User: The target is an antirestriction protein from Enterobacteriaceae. Where does this 64-residue minibinder sit on it?

Target: MKDASVVLTKEATTDLGRIFFQTMLFQHYCDYANSACIEFMKRFSDDYEEGFWRYYKVGQNSGFMCPDTDNFYYFELSNYFSGKVSSEAAGIIVTLYILQTCFDDAYKNKDSELCDHFREAIDTLKDYAATIDESGSIFRAID

Starting binder: MTEEEEILESLRATYGDRALELAAKQYREDAENDPSAEESYREALEAEGLDPEEVEAFIAYLKQ

Predicted complex (target, then binder):
Amino acid sequence: MKDASVVLTKEATTDLGRIFFQTMLFQHYCDYANSACIEFMKRFSDDYEEGFWRYYKVGQNSGFMCPDTDNFYYFELSNYFSGKVSSEAAGIIVTLYILQTCFDDAYKNKDSELCDHFREAIDTLKDYAATIDESGSIFRAID
Amino acid sequence: MTEEEEILESLRATYGDRALELAAKQYREDAENDPSAEESYREALEAEGLDPEEVEAFIAYLKQ
């Protein structure tokens, strides 16, 4: 039963809302995250064209960003995942990779509060990802 | 310190210096060609839940 998680996403629709989202999710890593999401798409999907991104809050302290298109993207990732994913699924995959990198750096720097934040954000986004039709592709991509 | 400065410091503690910096940069770019930018940003701050005093302090900061 997936009904409990359906209510939790909300798109940031103003420039301020997007800024507040980025700093809530990525903390002081937000500049890195903004660059990393574009580089991820360019590196792993030939279908990607630069453009605007949408930002979706998930619960209180998590979320994801995705290209502002209705396109599907063919990913070929370093873990040998190969598949076609929607913009939403692509964005969730990218965001989870970036959050994991932020967590790893915070852990290396022994920042326990920030580690707790990124752990919660990752877990919440994975819980959401488990409820959607593309969960199989997402979890194979992040494996 | 003025009341406006105290409110702004509280907003800075809440959102962080980086968020305020990015907001001001984005405001400057938006306001260059849009005379309604101030009102649009006021509406966005209200949607984020800021009270009237917080909204005006933030707007004053964005316009610096």

Model: It lies against a mostly helical site, where the target's hydrophobic Leu16, Ile19 and Phe20 are flanked by Thr14, Asp15, Thr23 and Asp31. All structures and binding outcomes here come from computation, not measurement.

User: What if the binder has histidine in place of Tyr15, threonine in place of Ala37, glutamate in place of Ala44 and asparagine in place of Glu48?

Model: Tyr15 and Glu48 touch target Phe20, Ala44 meets target Thr14 and Leu16, and Ala37 has no steady contact. The predicted effect is negative. This mutant cannot be placed reliably, so contacts offer no explanation.

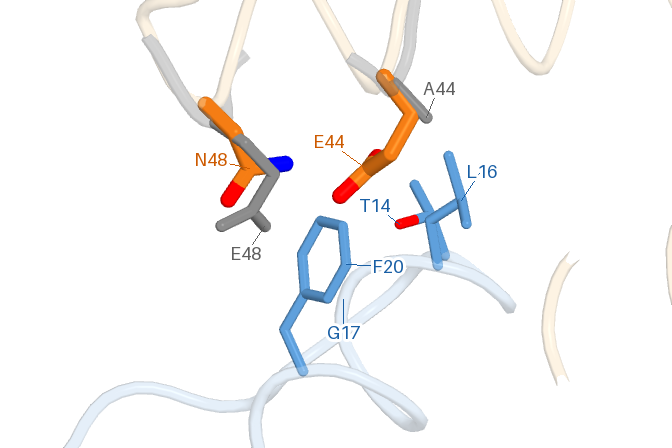
Glutamate at 44 and asparagine at 48, overlaid on the earlier pose near target Thr14, Leu16 and Phe20, with old side chains gray, new ones orange and target residues blue. These views use one predicted model apiece and draw its polar contacts as dashes; only those that persist from model to model count as bonds in the text.

User: And threonine in place of Gln26, with glutamine in place of Tyr41?

Model: Gln26 rests against target Asp15, and Tyr41 against target Leu16. Predicted affinity decreases. The pose is uncertain, but losing the ring beside Leu16 may remove hydrophobic cover.

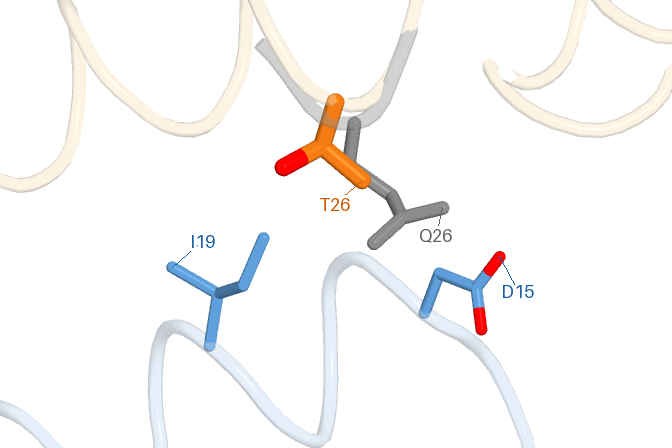
Threonine at 26, overlaid on the earlier pose near target Asp15 and Ile19.

User: What about glutamine in place of Ala19, methionine in place of Leu22, asparagine in place of Tyr41 and histidine in place of Phe58?

Model: The originals touch target Thr23, Ile19, Leu16 and Phe20, respectively. This mutant is a poorer predicted binder, with no dependable pose. The added polarity may suit the hydrophobic patch badly.

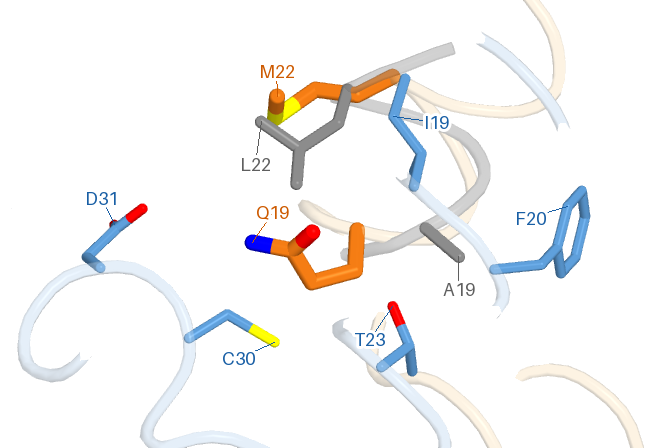
Glutamine at 19 and methionine at 22, with target Ile19, Phe20 and Thr23.

User: Suppose it has isoleucine in place of both Leu22 and Phe58, and phenylalanine in place of Leu45?

Model: Leu22 meets target Ile19, Phe58 target Phe20, and Leu45 target Leu16 and Phe20. The modelled interaction gets weaker, and its geometry is unresolved. All three stay hydrophobic, so shape probably matters too.

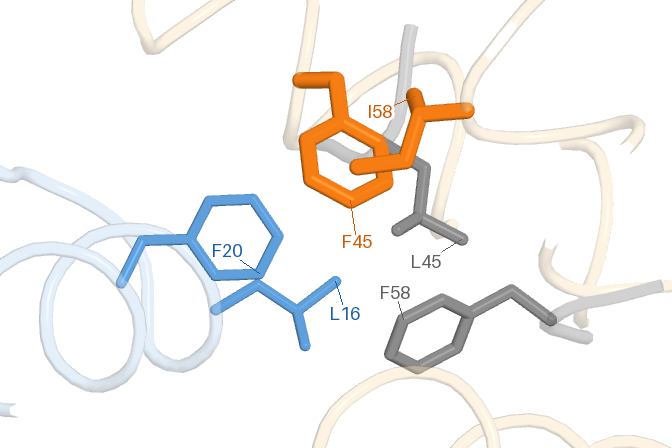
Phenylalanine at 45 and isoleucine at 58, with target Leu16 and Phe20.

User: How about methionine in place of Tyr15, alanine in place of Leu22, and valine in place of Ala23 and Ala44?

Model: Tyr15 touches target Phe20, Leu22 target Ile19, and Ala44 target Thr14 and Leu16, while Ala23 grazes target Leu16 and Ile19. The set is predicted to weaken binding. No clear pose emerges, though shortening Leu22 may uncover Ile19.

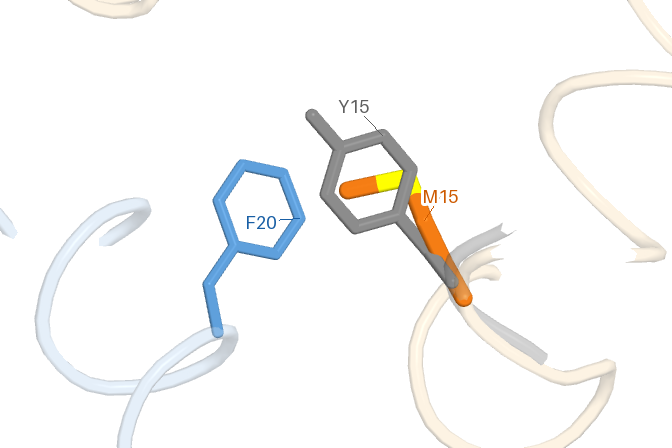
Methionine at 15, overlaid on the earlier pose near target Phe20.

User: And phenylalanine in place of Tyr15 and Leu45, valine in place of Ala44, and aspartate in place of Glu48?

Model: Between them, the originals cover target Thr14, Leu16 and Phe20. Predicted affinity decreases. Without a trustworthy pose, the cause stays open.

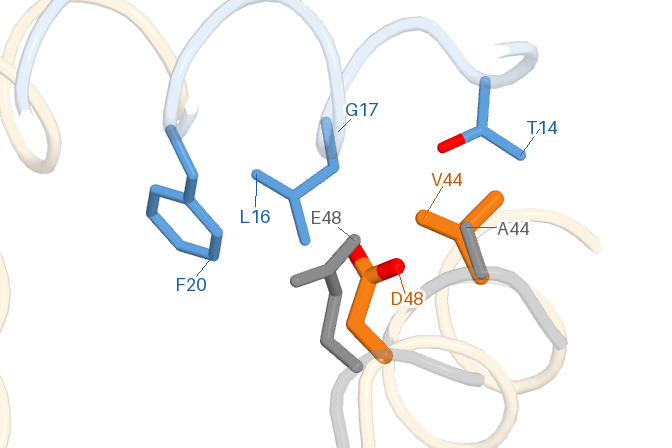
Valine at 44 and aspartate at 48, with target Thr14, Leu16 and Phe20.

User: What of phenylalanine in place of Ala19, alanine in place of Glu32, aspartate in place of Ser40 and asparagine in place of Glu48?

Model: Ala19 touches target Thr23 and Glu48 target Phe20; the others lack steady contacts. The predicted effect is negative, so the starting sequence remains the working design. Placement is uncertain, and no single substitution can be blamed.

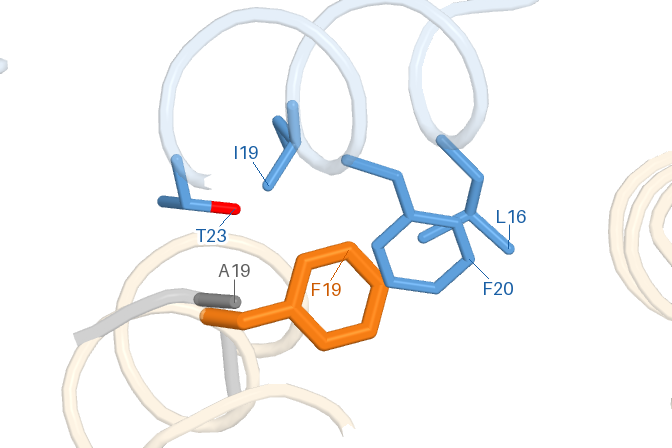
Phenylalanine at 19, overlaid on the earlier pose near target Leu16, Ile19, Phe20 and Thr23.

User: How about glutamate in place of Ala44 and methionine in place of Leu50?

Model: Ala44, in the third helix, meets target Thr14 and Leu16; Leu50, in a loop, has no steady contact. The modelled interaction gets much stronger, and this becomes the working design. Glu44 keeps both contacts and hydrogen-bonds to the Leu16 backbone, despite the like charge of target Asp15 nearby. Met50 reaches target Phe20. Either substitution, or both, could explain the gain.

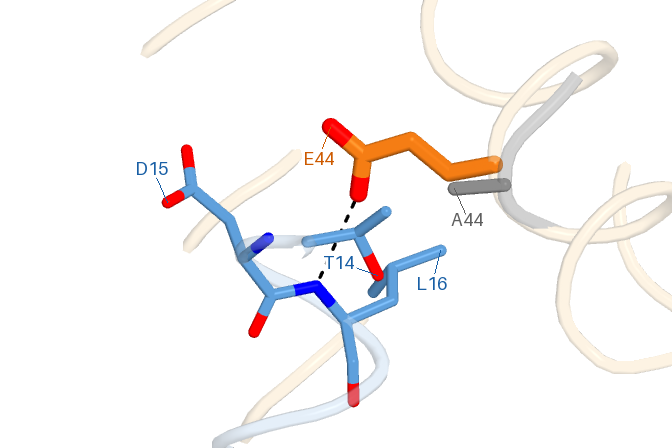
Glutamate at 44, with target Thr14, Asp15 and Leu16.

User: What about lysine in place of Arg18, alanine in place of Glu44, glutamate in place of Leu45 and aspartate in place of Glu48?

Model: Arg18 forms a salt bridge with target Asp31, Glu44 and Glu48 hydrogen-bond to target Leu16 and Thr14 respectively, and Leu45 spans target Leu16 and Phe20. Predicted affinity decreases sharply, leaving no reliable pose. A charge at 45, against hydrophobic residues, is one plausible cause.

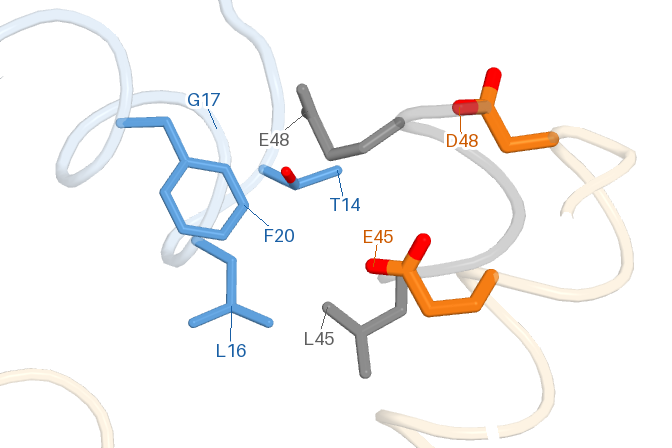
Aspartate at 48 and glutamate at 45, overlaid on the earlier pose near target Thr14, Leu16 and Phe20.

User: And aspartate in place of Tyr15, serine in place of Ala19, glutamate in place of Gln26 and phenylalanine in place of Tyr41?

Model: Here Tyr15 touches target Phe20, Ala19 target Phe20 and Thr23, Gln26 target Ile19, and Tyr41 target Leu16. This is a far poorer predicted binder. Its pose is unresolved, but new acids beside hydrophobic residues may be costly.

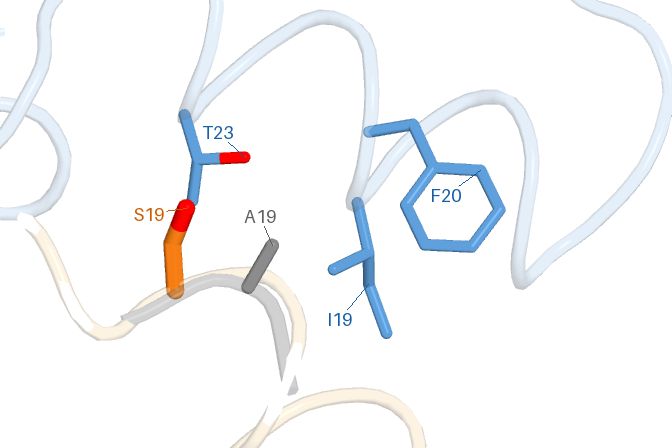
Serine at 19, overlaid on the earlier pose near target Ile19, Phe20 and Thr23.

User: What about just phenylalanine in place of Ala19 and asparagine in place of Glu48?

Model: Both originals touch target Phe20; Ala19 also meets target Thr23, and Glu48 hydrogen-bonds to target Thr14. Predicted affinity is about unchanged, so the working design stays. Phe19 spreads across target Leu16, Ile19, Phe20 and Thr23. Asn48 keeps only the Phe20 contact, while binder Glu44 bonds to Thr14 instead of the Leu16 backbone. Gains and losses may cancel.

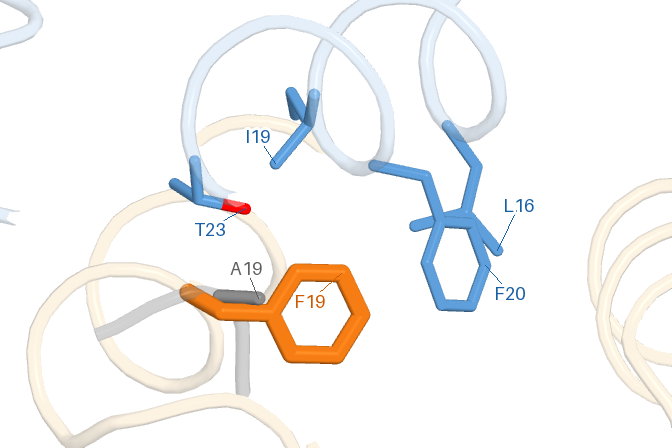
Phenylalanine at 19, with target Leu16, Ile19, Phe20 and Thr23.

User: Suppose it has phenylalanine in place of Tyr41, asparagine in place of Glu48 and isoleucine in place of Val55?

Model: Tyr41 meets target Leu16, Glu48 meets target Thr14 and Phe20, and Val55, in the fourth helix, has no steady contact. The predicted effect is strongly negative, with no dependable pose to explain it.

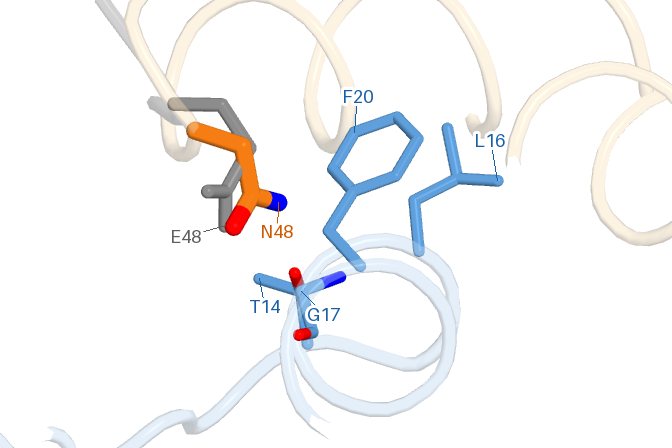
Asparagine at 48, overlaid on the earlier pose near target Thr14 and Phe20.

User: And phenylalanine in place of Ala19, serine in place of Ala23 and asparagine in place of Glu48?

Model: Ala19 and Glu48 cover target Thr14, Phe20 and Thr23, while Ala23, in the second helix, brushes target Leu16 and Ile19. Predicted affinity increases, and all three enter the working design. Phe19 again spans four target residues, Asn48 touches Phe20, and binder Glu44 bonds to Thr14. Binder Asp30 also rests against target Asp15. Only Ser23 separates this from the neutral double mutant, so it makes the difference, though its still marginal contacts do not show why.

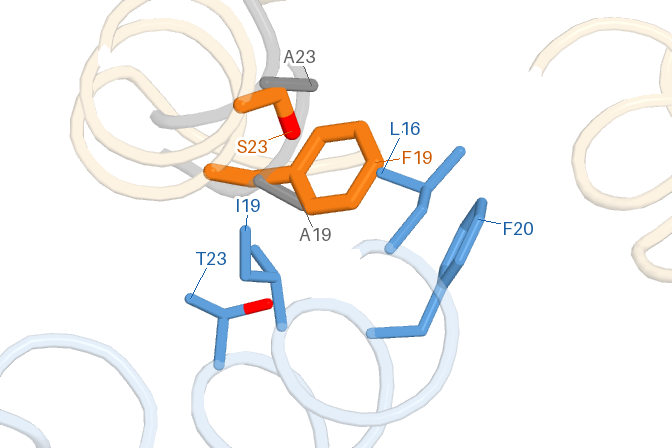
Phenylalanine at 19 and serine at 23, with target Leu16, Ile19, Phe20 and Thr23.

User: What of alanine in place of Glu32 and Glu46, threonine in place of Ala37, and phenylalanine in place of Tyr41?

Model: Only Tyr41 has a steady partner, target Leu16. The set is predicted to strengthen binding and is carried forward. Phe41 keeps that contact and the others gain none, so contacts do not explain the result. Shedding two negative charges might help at a site bearing aspartates.

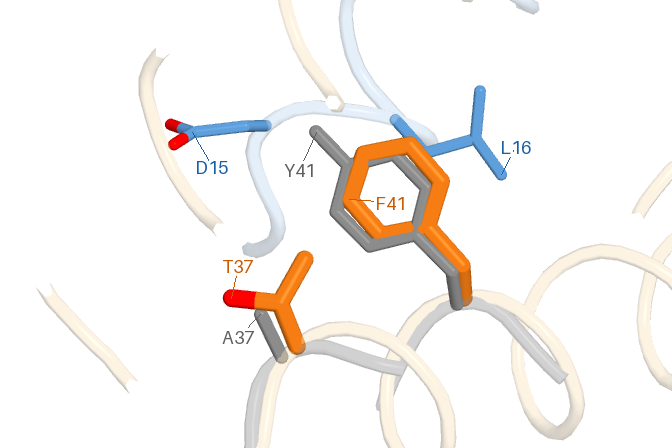
Phenylalanine at 41 and threonine at 37, with target Asp15 and Leu16.

User: How about lysine in place of Glu29, alanine in place of Glu43 and methionine in place of Leu45?

Model: Neither glutamate has a steady contact, whereas Leu45 bridges target Leu16 and Phe20. The modelled interaction gets much weaker. Met45 loses Phe20 and binder Phe19 loses Leu16. That looser packing may outweigh new contacts from binder Tyr15 to target Thr23 and binder Met50 to Phe20.

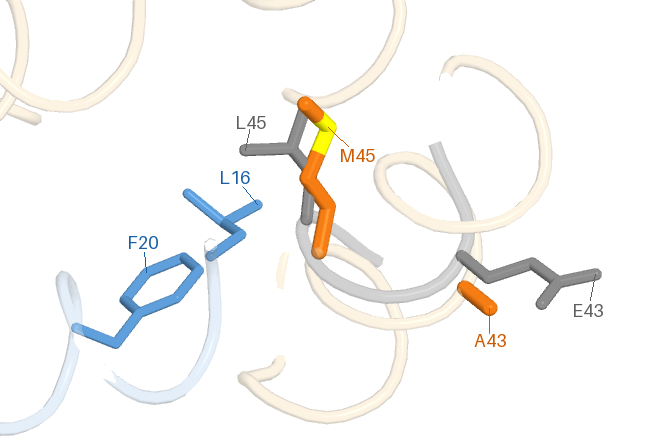
Methionine at 45 and alanine at 43, with target Leu16 and Phe20.

User: And asparagine in place of Tyr15, threonine in place of Gln26, arginine in place of Phe41 and alanine in place of Leu45?

Model: Gln26 hydrogen-bonds to target Asp15 and touches target Ile19; the others cover target Leu16 and Phe20. Predicted affinity decreases greatly. The mutant has no clear placement, plausibly because so much hydrophobic surface is gone.

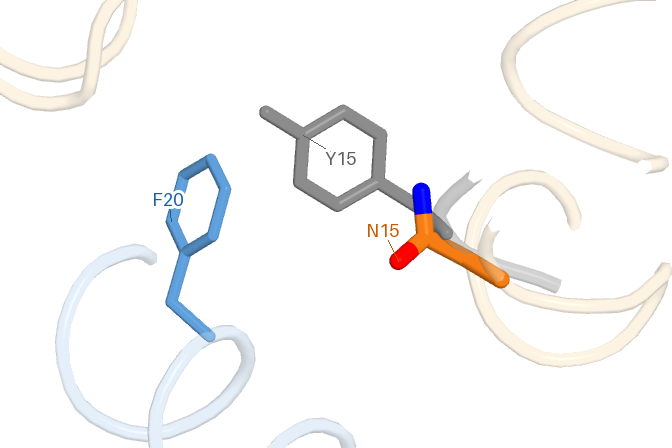
Asparagine at 15, overlaid on the earlier pose near target Phe20.

User: What about alanine in place of Ser23, glycine in place of Asp34, aspartate in place of Ser40 and lysine in place of Phe41?

Model: Ser23 grazes target Leu16 and Ile19, Phe41 rests on Leu16, and the others lack steady contacts. The predicted effect is negative. Lys41 leaves Leu16, and binder Phe19 loses target Leu16, Ile19 and Thr23. Contacts gained by binder Tyr15, Arg18 and Gln26 apparently fail to compensate.

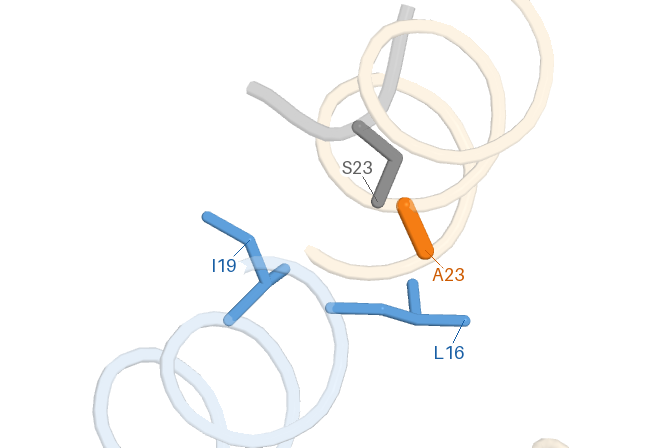
Alanine at 23, with target Leu16 and Ile19.

User: Which design is best overall?

Model: The one carrying Phe19, Ser23, Ala32, Thr37, Phe41, Glu44, Ala46, Asn48 and Met50. It is a far better predicted binder than the start, with a confidently modelled interface.

Final binder: MTEEEEILESLRATYGDRFLELSAKQYREDAANDPSTEESFREELAANGMDPEEVEAFIAYLKQ

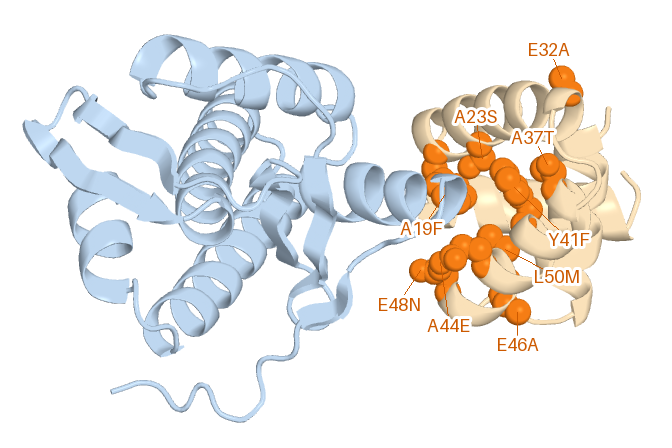
The whole final complex, with the target pale blue, the binder pale orange and side chains that differ from the start as orange spheres.

User: So what does this target want from a binder?

Model: The predictions favor close hydrophobic cover of target Leu16, Ile19 and Phe20, from aromatic rings at binder positions 15, 19 and 41 and leucines at 22 and 45. Around that core they favor polar partners: Arg18 for target Asp31, Gln26 for target Asp15 and Glu44 for target Thr14. Phe19 and Asn48, both against target Phe20, come out ahead only alongside Ser23.

They disfavor mutants that put charged or smaller polar residues at 15 or 41, or replace either leucine, even with another hydrophobic residue. Since the substitutions come in groups, most of these single-position preferences remain inferences.